Minibinder design against a HIRAN domain-containing protein

The target is a HIRAN domain-containing protein from Sphingomonas.

Target sequence: MFFSPFGRLTSPREMSLAVVGLDHANRDRSNRRFEMALCTHGEPIRLVREPKNKADENAIAVVSARGIQLGYITSLRAALIARWLDAGEAYDAVFQDAGHSAAIIRARFGGGSLWLPPERDDVIWDRSEEGGDSFDWGC

Starting minibinder sequence: NSDNEETEGDKKARLRALRIAKNLLKRLDRLEKKNPGNPAIQLFVYVSRNRTKKLIRFLEEHPGQYKHHKHDVSKFAKIIDKGIKALQ

Backbone model:
């Protein structure tokens, strides 16, 4: 819990979120990494709750503007966000950046203006993605 | 590397996909011009144009990787085509 210097008790409801599971196939055989590589900075993202997911009851699927799943919110972040979504909290979410190990989205819950960080360089086609190199970003 | 080699058949399919993608850009431009001030169409065109430009760059700059993504490229074109037809 964080305190506002203006006398209101606030929680940070705006965050960049890692999207994992890029190497898993979708049911329709769409490729998650390919979809991520084509996503545009700032395009709409949809968060889809999967409360019956056997691996994680807090699972939140991340779906692109084309309706293609990119992956899931990490289990650590999903525990809190699932509670907000299950409570009916409004949100805005947009695509932020492509990455080798994860896509990044920007989301804001509970209203207010979303701030999207500047776009990073897009180099995922030229890196060692076939070799499975990864950076540990701690997303 | 043999994984990045392009057969003649793959090259022909890639060049066809490239032609289709360039035509999608023209169709998106026409859709936008015919529908000035429509926010839903403007958003669709903005996202679709940027994505199509990225696909064209992929097809031109990474010919050896196209063979691994034929299904995805076809699905991309079909989705954009359907969206244009629905909004015309």
């Amino acid at each position: 819990m964080f305190f506002s210097p203006f006398g209101r008790l606030t929680s940070p409801r705006e965050m960049s979120l890692a999207v994992v599971g890029l190497d898993h196939a979708n049911r329709d055989r769409s490729n998650r990494r390919f979809e991520m590589a084509l996503c545009t900075h700032g395009e709409p993202i949809r968060l889809v709750r999967e409360p019956k997911n056997k691996a994680d009851e807090n699972a939140i699927a991340v779906v692109s503007a084309r309706g293609i799943q990119l992956g899931y919110i990490t289990s650590l972040r999903a525990a809190l966000i699932a509670r907000w979504l299950d409570a009916g909290e409004a949100y805005d979410a947009v695509f932020q950046d492509a990455g080798h190990s994860a896509a990044i989205i920007r989301a804001r819950f509970g209203g207010g203006s979303l701030w999207l960080p500047p776009e990073r360089d897009d180099v995922i086609w030229d890196r060692s993605e076939e070799g499975g190199d990864s950076f540990d970003w701690g997303c | 590397n043999s994984d990045n080699e392009e057969t003649e058949g793959d090259k022909k399919a890639r060049l066809r996909a490239l032609r289709i993608a360039k035509n999608l850009l023209k169709r998106l431009d026409r859709l936008e011009k015919k529908n000035p001030g429509n926010p839903a169409i403007q958003l669709f065109v903005y996202v679709s144009r940027n994505r199509t430009k990225k696909l064209i760059r992929f097809l031109e700059e990474h010919p050896g990787q196209y063979k691994h993504h034929k299904h995805d490229v076809s699905k991309f074109a079909k989705i954009i085509d359907k969206g244009i037809k629905a909004l015309q």

All structures and binding outcomes here come from computation, not from experiment.

The first candidate, F58W in the binder's second helix, ranks worse than the starting design, which remains the baseline. Phe58 rests against the target's Phe34 and Trp125, whereas with tryptophan the complex cannot be modelled reliably. The larger ring may not fit there, but no dependable contacts are available to confirm it.

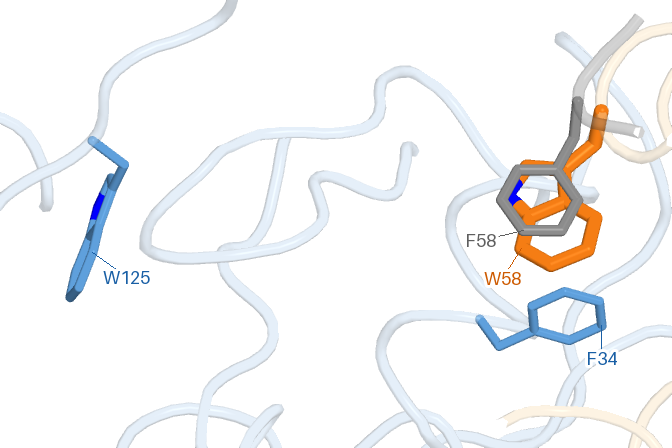
F58W with target Phe34 and Trp125, showing the old side chain in gray, the new one in orange and target residues in blue. Only one of the repeated predictions is pictured each time, with dashes for its possible hydrogen bonds; the discussion ignores those that don't recur across predictions.

K75L, in the third helix, is predicted to be neutral and is not kept. Lys75 forms a salt bridge with target Asp28, while leucine only grazes target Ser30 and Arg66. Since the charge pair can go at no evident cost, it probably contributes little.

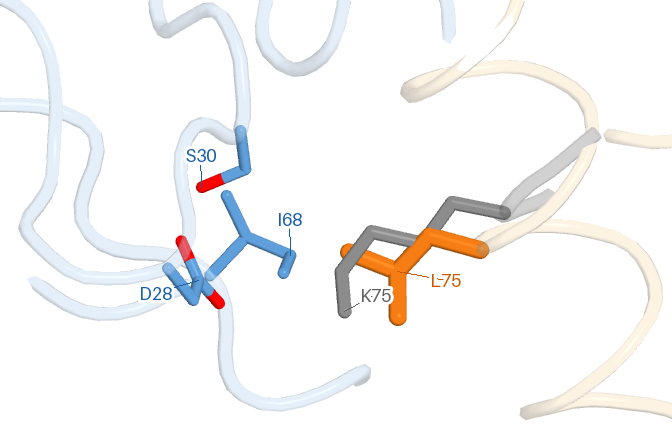
K75L with target Asp28, Ser30 and Ile68.

With Y66F, also in the third helix, the ranking is about the same and the baseline stands. The replacement removes a hydroxyl group from a ring that makes no consistent contact with the target in either form.

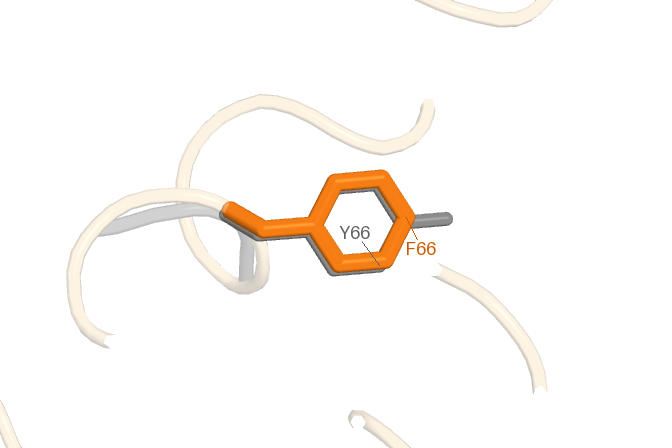
Y66F, with no target residue near enough to draw.

V47F, in the second helix, brings a large predicted gain and becomes the baseline. Valine reaches only target Glu43, but phenylalanine lies across the target loop at Thr40, Gly42, Glu43 and Pro44. Binder Arg51 also settles against Glu43. The broad ring likely helps by covering loop surface that valine leaves open.

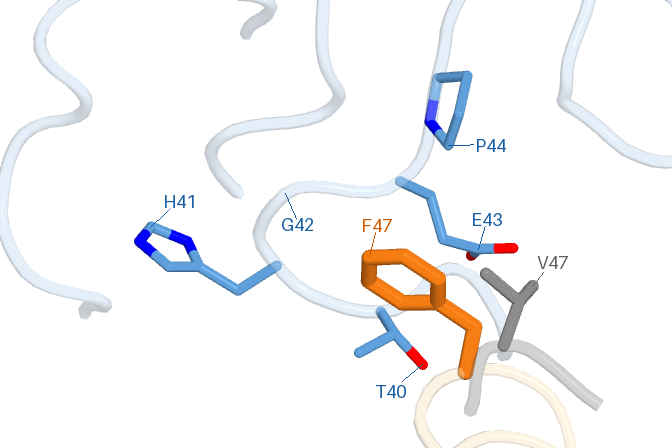
V47F with the target loop from Thr40 to Pro44.

H62W, in the loop between the second and third helices, ranks far worse and is dropped. His62 only brushes target Trp125. Tryptophan presses against both Trp125 and Trp137 of the target, while binder Arg51 loses contact with target Cys39. The bulky ring may disturb the seating of the second helix, though the contacts do not account for so large a loss.

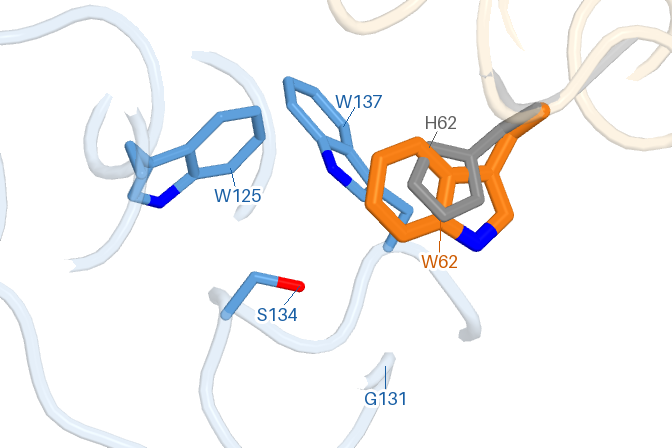
H62W with target Trp125, Gly131, Ser134 and Trp137, the old binder overlaid on the new pose.

Y46S + R51H + F58Y, all in the second helix, gives a large predicted loss and is set aside. Ser46 lacks tyrosine's light touch on target Thr40, and Tyr58 does not keep phenylalanine's contact with target Phe34. Arg51 has salt bridges to target Glu35 and Glu43, which His51 exchanges for hydrogen bonds to target Glu43 and Arg66. Contacts thin out along the helix, and no single replacement can be blamed.

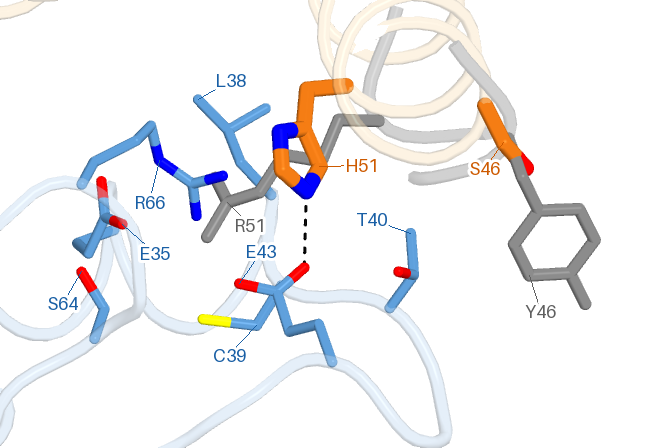
Y46S + R51H with target residues including Glu35, Thr40, Glu43 and Arg66.

D72I, in the third helix, is predicted to be strongly deleterious, so the baseline is unchanged. Asp72 hydrogen-bonds to the backbone of target Asn31 and sits against that residue and target Phe34. The isoleucine candidate has no trustworthy bound arrangement. Its branched, nonpolar side chain cannot form the hydrogen bond, which may be part of the reason.

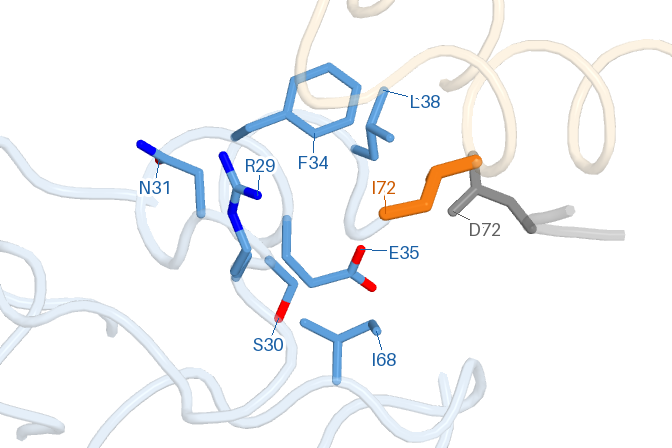
D72I with target residues including Ser30, Asn31, Phe34 and Glu35.

T7S + F47V + V73T ranks far worse and is not carried forward. Binder position 7, in a loop, has no lasting target contact either way, and position 73 in the third helix skims target Phe34 as valine or threonine. Val47 retreats from the wider target loop to Glu43 alone, and binder Arg51 loses its close packing with Glu43. This undoes the predicted gain from V47F by itself, making F47V the likeliest cause.

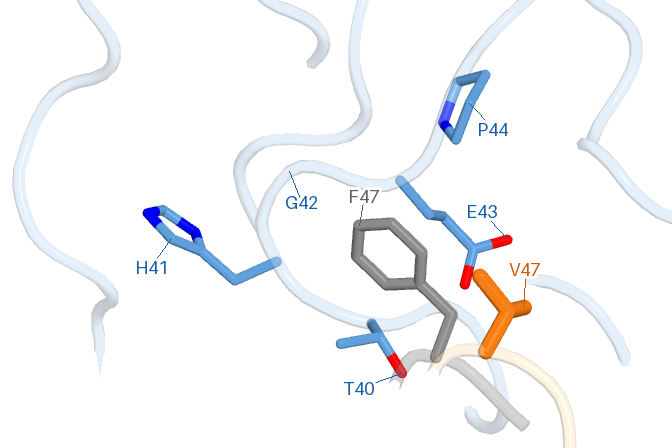
F47V with target Thr40, His41, Gly42, Glu43 and Pro44.

For D72Q the result is a predicted loss, and aspartate stays. Glutamine keeps the hydrogen bond to the target's Asn31 backbone and additionally reaches target Ser30 and Ile68, but the binder shifts. Its Arg51 no longer lies against target Cys39 and Glu43, and its His71 loses a hydrogen bond to the backbone of target Asp28. The longer side chain seems to be accommodated at the expense of contacts elsewhere.

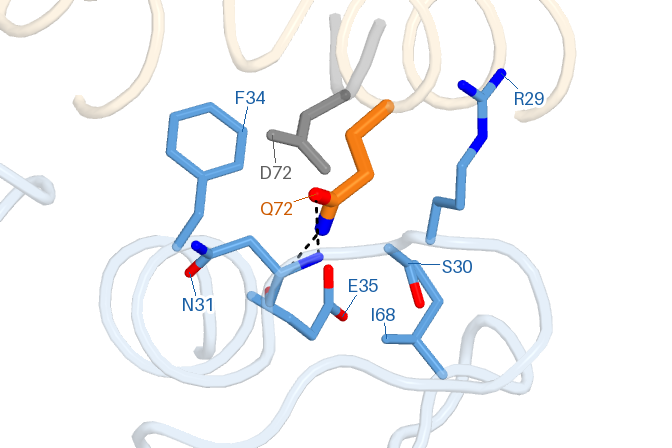
D72Q with target residues including Ser30, Asn31, Phe34 and Ile68.

L55E + H62N + K75Y is predicted to be strongly deleterious and is discarded. In the second helix, Glu55 keeps leucine's slight contact with target Phe34 and Leu38 but puts a charge beside these nonpolar residues. Asn62 loses the faint contact with target Trp125, and Tyr75 stays on target Ile68 without the salt bridge to Asp28. Binder Arg51 also loses its salt bridge to target Glu43 and some packing. The new charge is a plausible cause, but it is not tested alone.

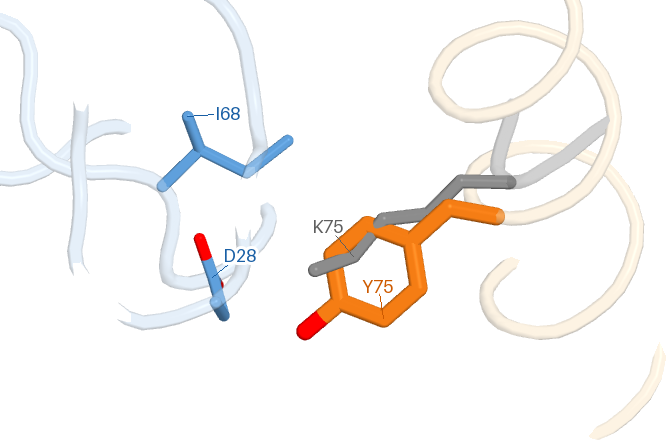
K75Y with target Asp28 and Ile68.

R51Q ranks better and becomes the baseline, with Phe47 retained. Arg51 pairs with target Glu35 and Glu43, but it also holds a positive charge close to target Arg66. Uncharged glutamine hydrogen-bonds to both Glu43 and Arg66, and binder His69 gains contact with target Gly138. Relief of repulsion may outweigh the lost salt bridges. His51 had similar partners in a candidate that ranked far worse, but other replacements accompanied it.

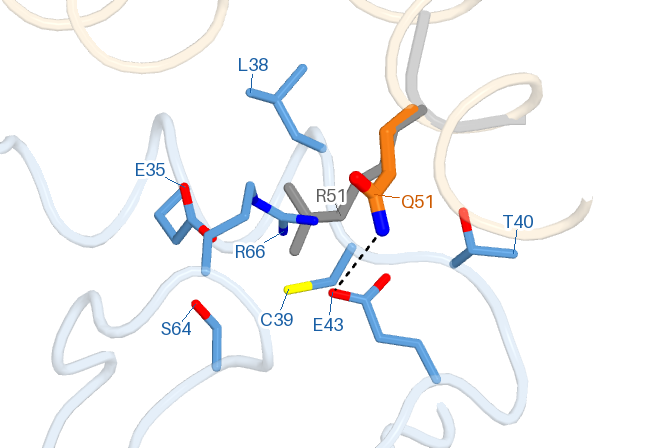
R51Q with target residues including Glu35, Leu38, Glu43 and Arg66.

F47V + Q51S + K75L is predicted to be beneficial, and all three replacements enter the baseline. Ser51 gives up glutamine's bond to target Glu43 but hydrogen-bonds to the target's Leu38 backbone, Thr40 and Arg66. Val47 covers less of the loop than phenylalanine, yet the binder backbone at positions 47 and 51 now bonds to Thr40. Leu75 keeps contact with target Ile68 and drops the Asp28 salt bridge.

Nearby, binder Leu43 meets target Pro44, and binder Tyr46 leans on Thr40 and bonds to the backbone of target His41. Binder Gln65 and His69 lose contact with target Cys139 and Asn31, respectively. Smaller side chains may let the second helix sit closer to the loop, though this candidate alone cannot apportion the credit.

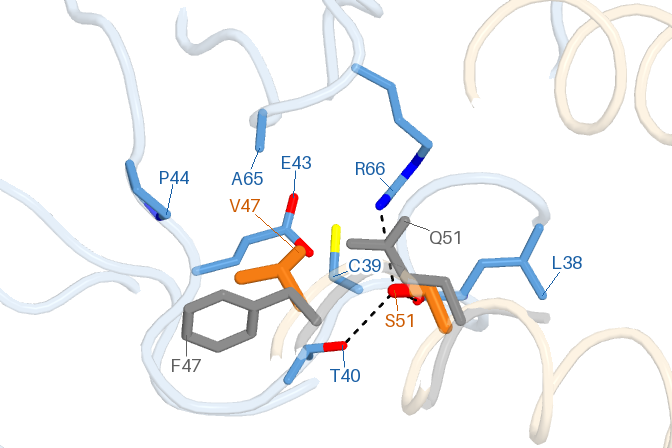
F47V + Q51S with target residues including Leu38, Thr40, Glu43, Pro44 and Arg66.

H62N + D72H + I80V ranks about level with the baseline and is not adopted. Asn62 contacts target Trp137 as histidine does. His72 preserves aspartate's contacts, including the bond to the target's Asn31 backbone, and adds a hydrogen bond to target Glu35 and contact with Ile68. In the third helix, the shorter Val80 loses isoleucine's contact with target Arg66. These effects may cancel, or each may be small.

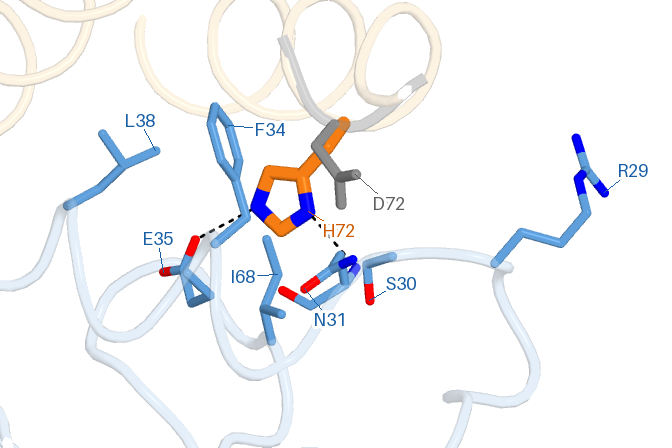
D72H with target residues including Asn31, Phe34, Glu35 and Ile68.

S51Q produces a large predicted loss, so serine stays. Glutamine bonds to target Glu43 and Arg66 again, but serine's bonds to target Leu38 and Thr40 disappear, as do the loop contacts of binder Leu43 and Tyr46. This single replacement shows that the baseline's ranking depends on Ser51, probably because a short polar side chain can bond to the target while letting the helix lie close.

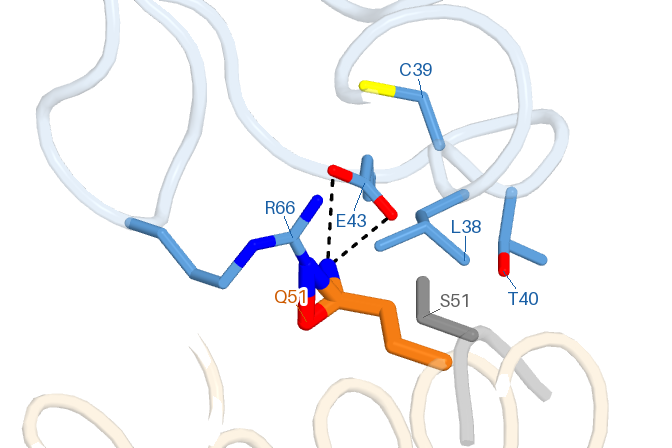
S51Q with target Leu38, Cys39, Thr40, Glu43 and Arg66.

K54R + D72T + F76D ranks worse and is not kept. In the second helix, Arg54 bonds to the target backbone at Ala37, where lysine uses Cys39. Thr72 retains the bond to target Asn31. In the third helix, Phe76 lies against target Leu38 and Arg66; aspartate there forms a salt bridge with Arg66 but sits near the like charge of target Glu35. Binder Tyr46 and Val47 lose their hydrogen bonds to the target loop. Repulsion or a loosened second helix could be responsible.

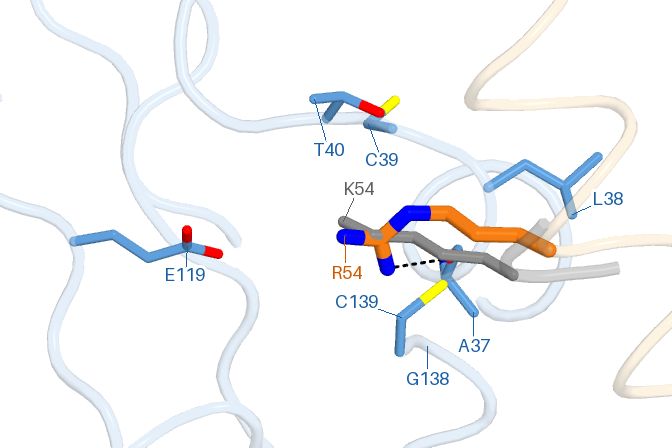
K54R with target residues including Ala37, Leu38, Cys39 and Thr40.

D72Y is predicted to be deleterious, leaving the baseline as it is. Tyrosine reaches target Leu38 and Ile68 and hydrogen-bonds to target Glu35, but it lacks aspartate's bond to the Asn31 backbone. Binder Tyr46, Val47 and Ser51 also lose hydrogen bonds to target His41, Thr40 and Leu38, respectively. The large ring appears to gain local contact while unsettling the neighbouring helix.

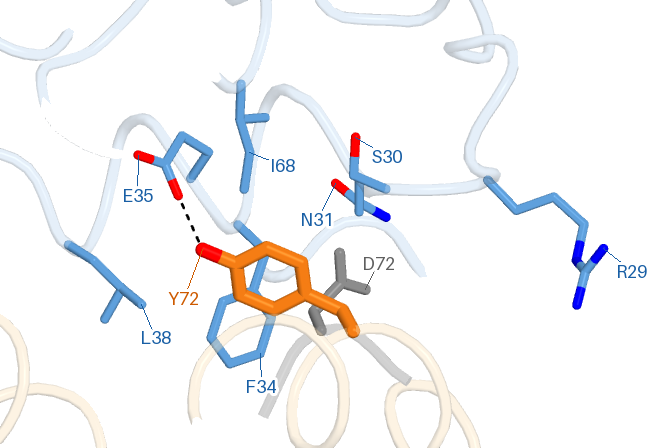
D72Y with target residues including Asn31, Phe34, Glu35, Leu38 and Ile68.

I80M makes no clear difference to the ranking, and isoleucine is retained. Either nonpolar side chain rests against target Arg66. Binder Gln65 regains contact with target Cys139, while Tyr46 and Ser51 lose hydrogen bonds to the target loop and Leu55 loses its packing against target Leu38. These rearrangements apparently have little net effect.

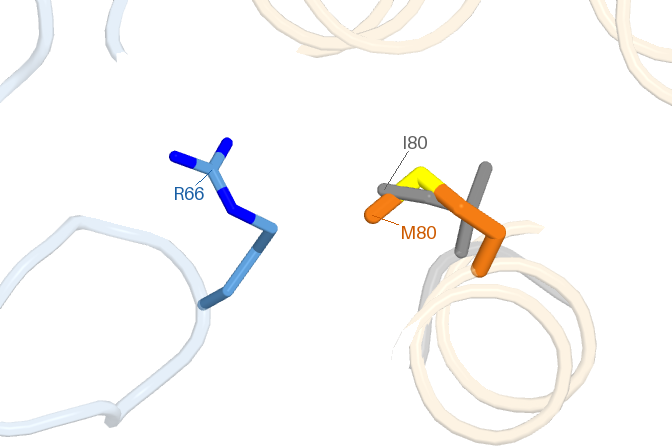
I80M with target Arg66.

N50R + E61K + V73I is predicted to be neutral and does not displace the baseline. In the second helix, Arg50 keeps asparagine's contact with target Thr40 and adds a salt bridge to target Glu119, while position 61 has no stable target contact with either charge. Ile73 meets target Phe34 just as valine does. Binder Tyr46 loses its bond to target His41, and Leu55 its packing against target Leu38. The new salt bridge may be worth little, or these losses may offset it.

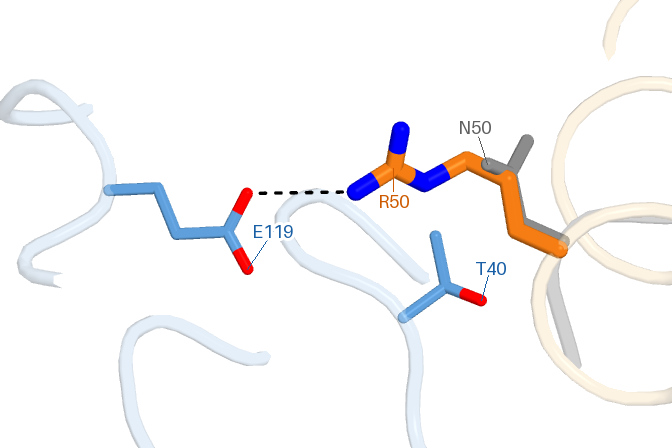
N50R with target Thr40 and Glu119.

The best design overall is the baseline set by F47V + Q51S + K75L. Because position 47 returns to valine, it differs from the start only by R51S + K75L. It ranks far better than the start, and its interface is predicted with confidence.

Final minibinder sequence: NSDNEETEGDKKARLRALRIAKNLLKRLDRLEKKNPGNPAIQLFVYVSRNSTKKLIRFLEEHPGQYKHHKHDVSLFAKIIDKGIKALQ

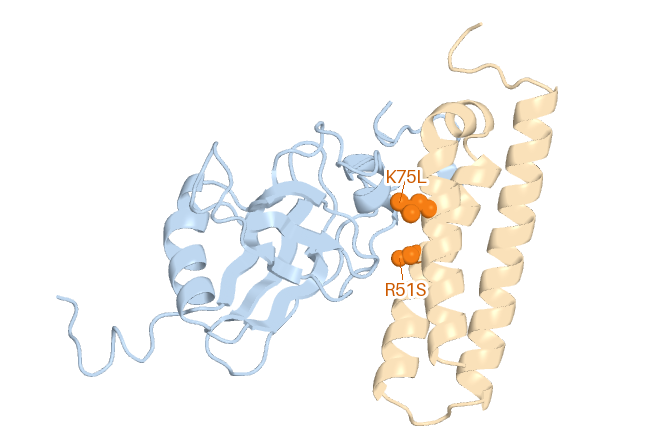
The whole final complex, with the target in pale blue, the binder in pale orange and the side chains changed by R51S + K75L as orange spheres.

The predictions favor a binder whose second helix fits closely along the target from Leu38 to Pro44. The clearest preference is for a small, uncharged hydrogen-bonding residue at binder position 51, where serine links to target Leu38, Thr40 and Arg66, flanked by binder Leu43, Tyr46, Val47, Asn50 and Lys54. Position 47 should be chosen together with position 51: phenylalanine ranks far better than valine alongside Arg51, valine serves well alongside Ser51, and Phe47 with Ser51 is untested.

Around target Asn31 and Phe34, the predictions favor keeping binder Phe58 and a residue at position 72 that bonds to the Asn31 backbone without moving the binder. Aspartate does this, and histidine appears tolerated in combination. Nonpolar side chains at binder positions 75, 76, 79 and 80 cover target Leu38, Arg66 and Ile68, and a salt bridge to target Asp28 seems dispensable.

The replacements to avoid, by these predictions, are tryptophan at binder position 58 or 62, isoleucine, glutamine or tyrosine at 72, and glutamine in place of Ser51. Acidic residues at 55 and 76 are also suspect, though seen only in combinations. Extra local contact tends not to pay when it loosens the second helix's modelled hold on the target loop.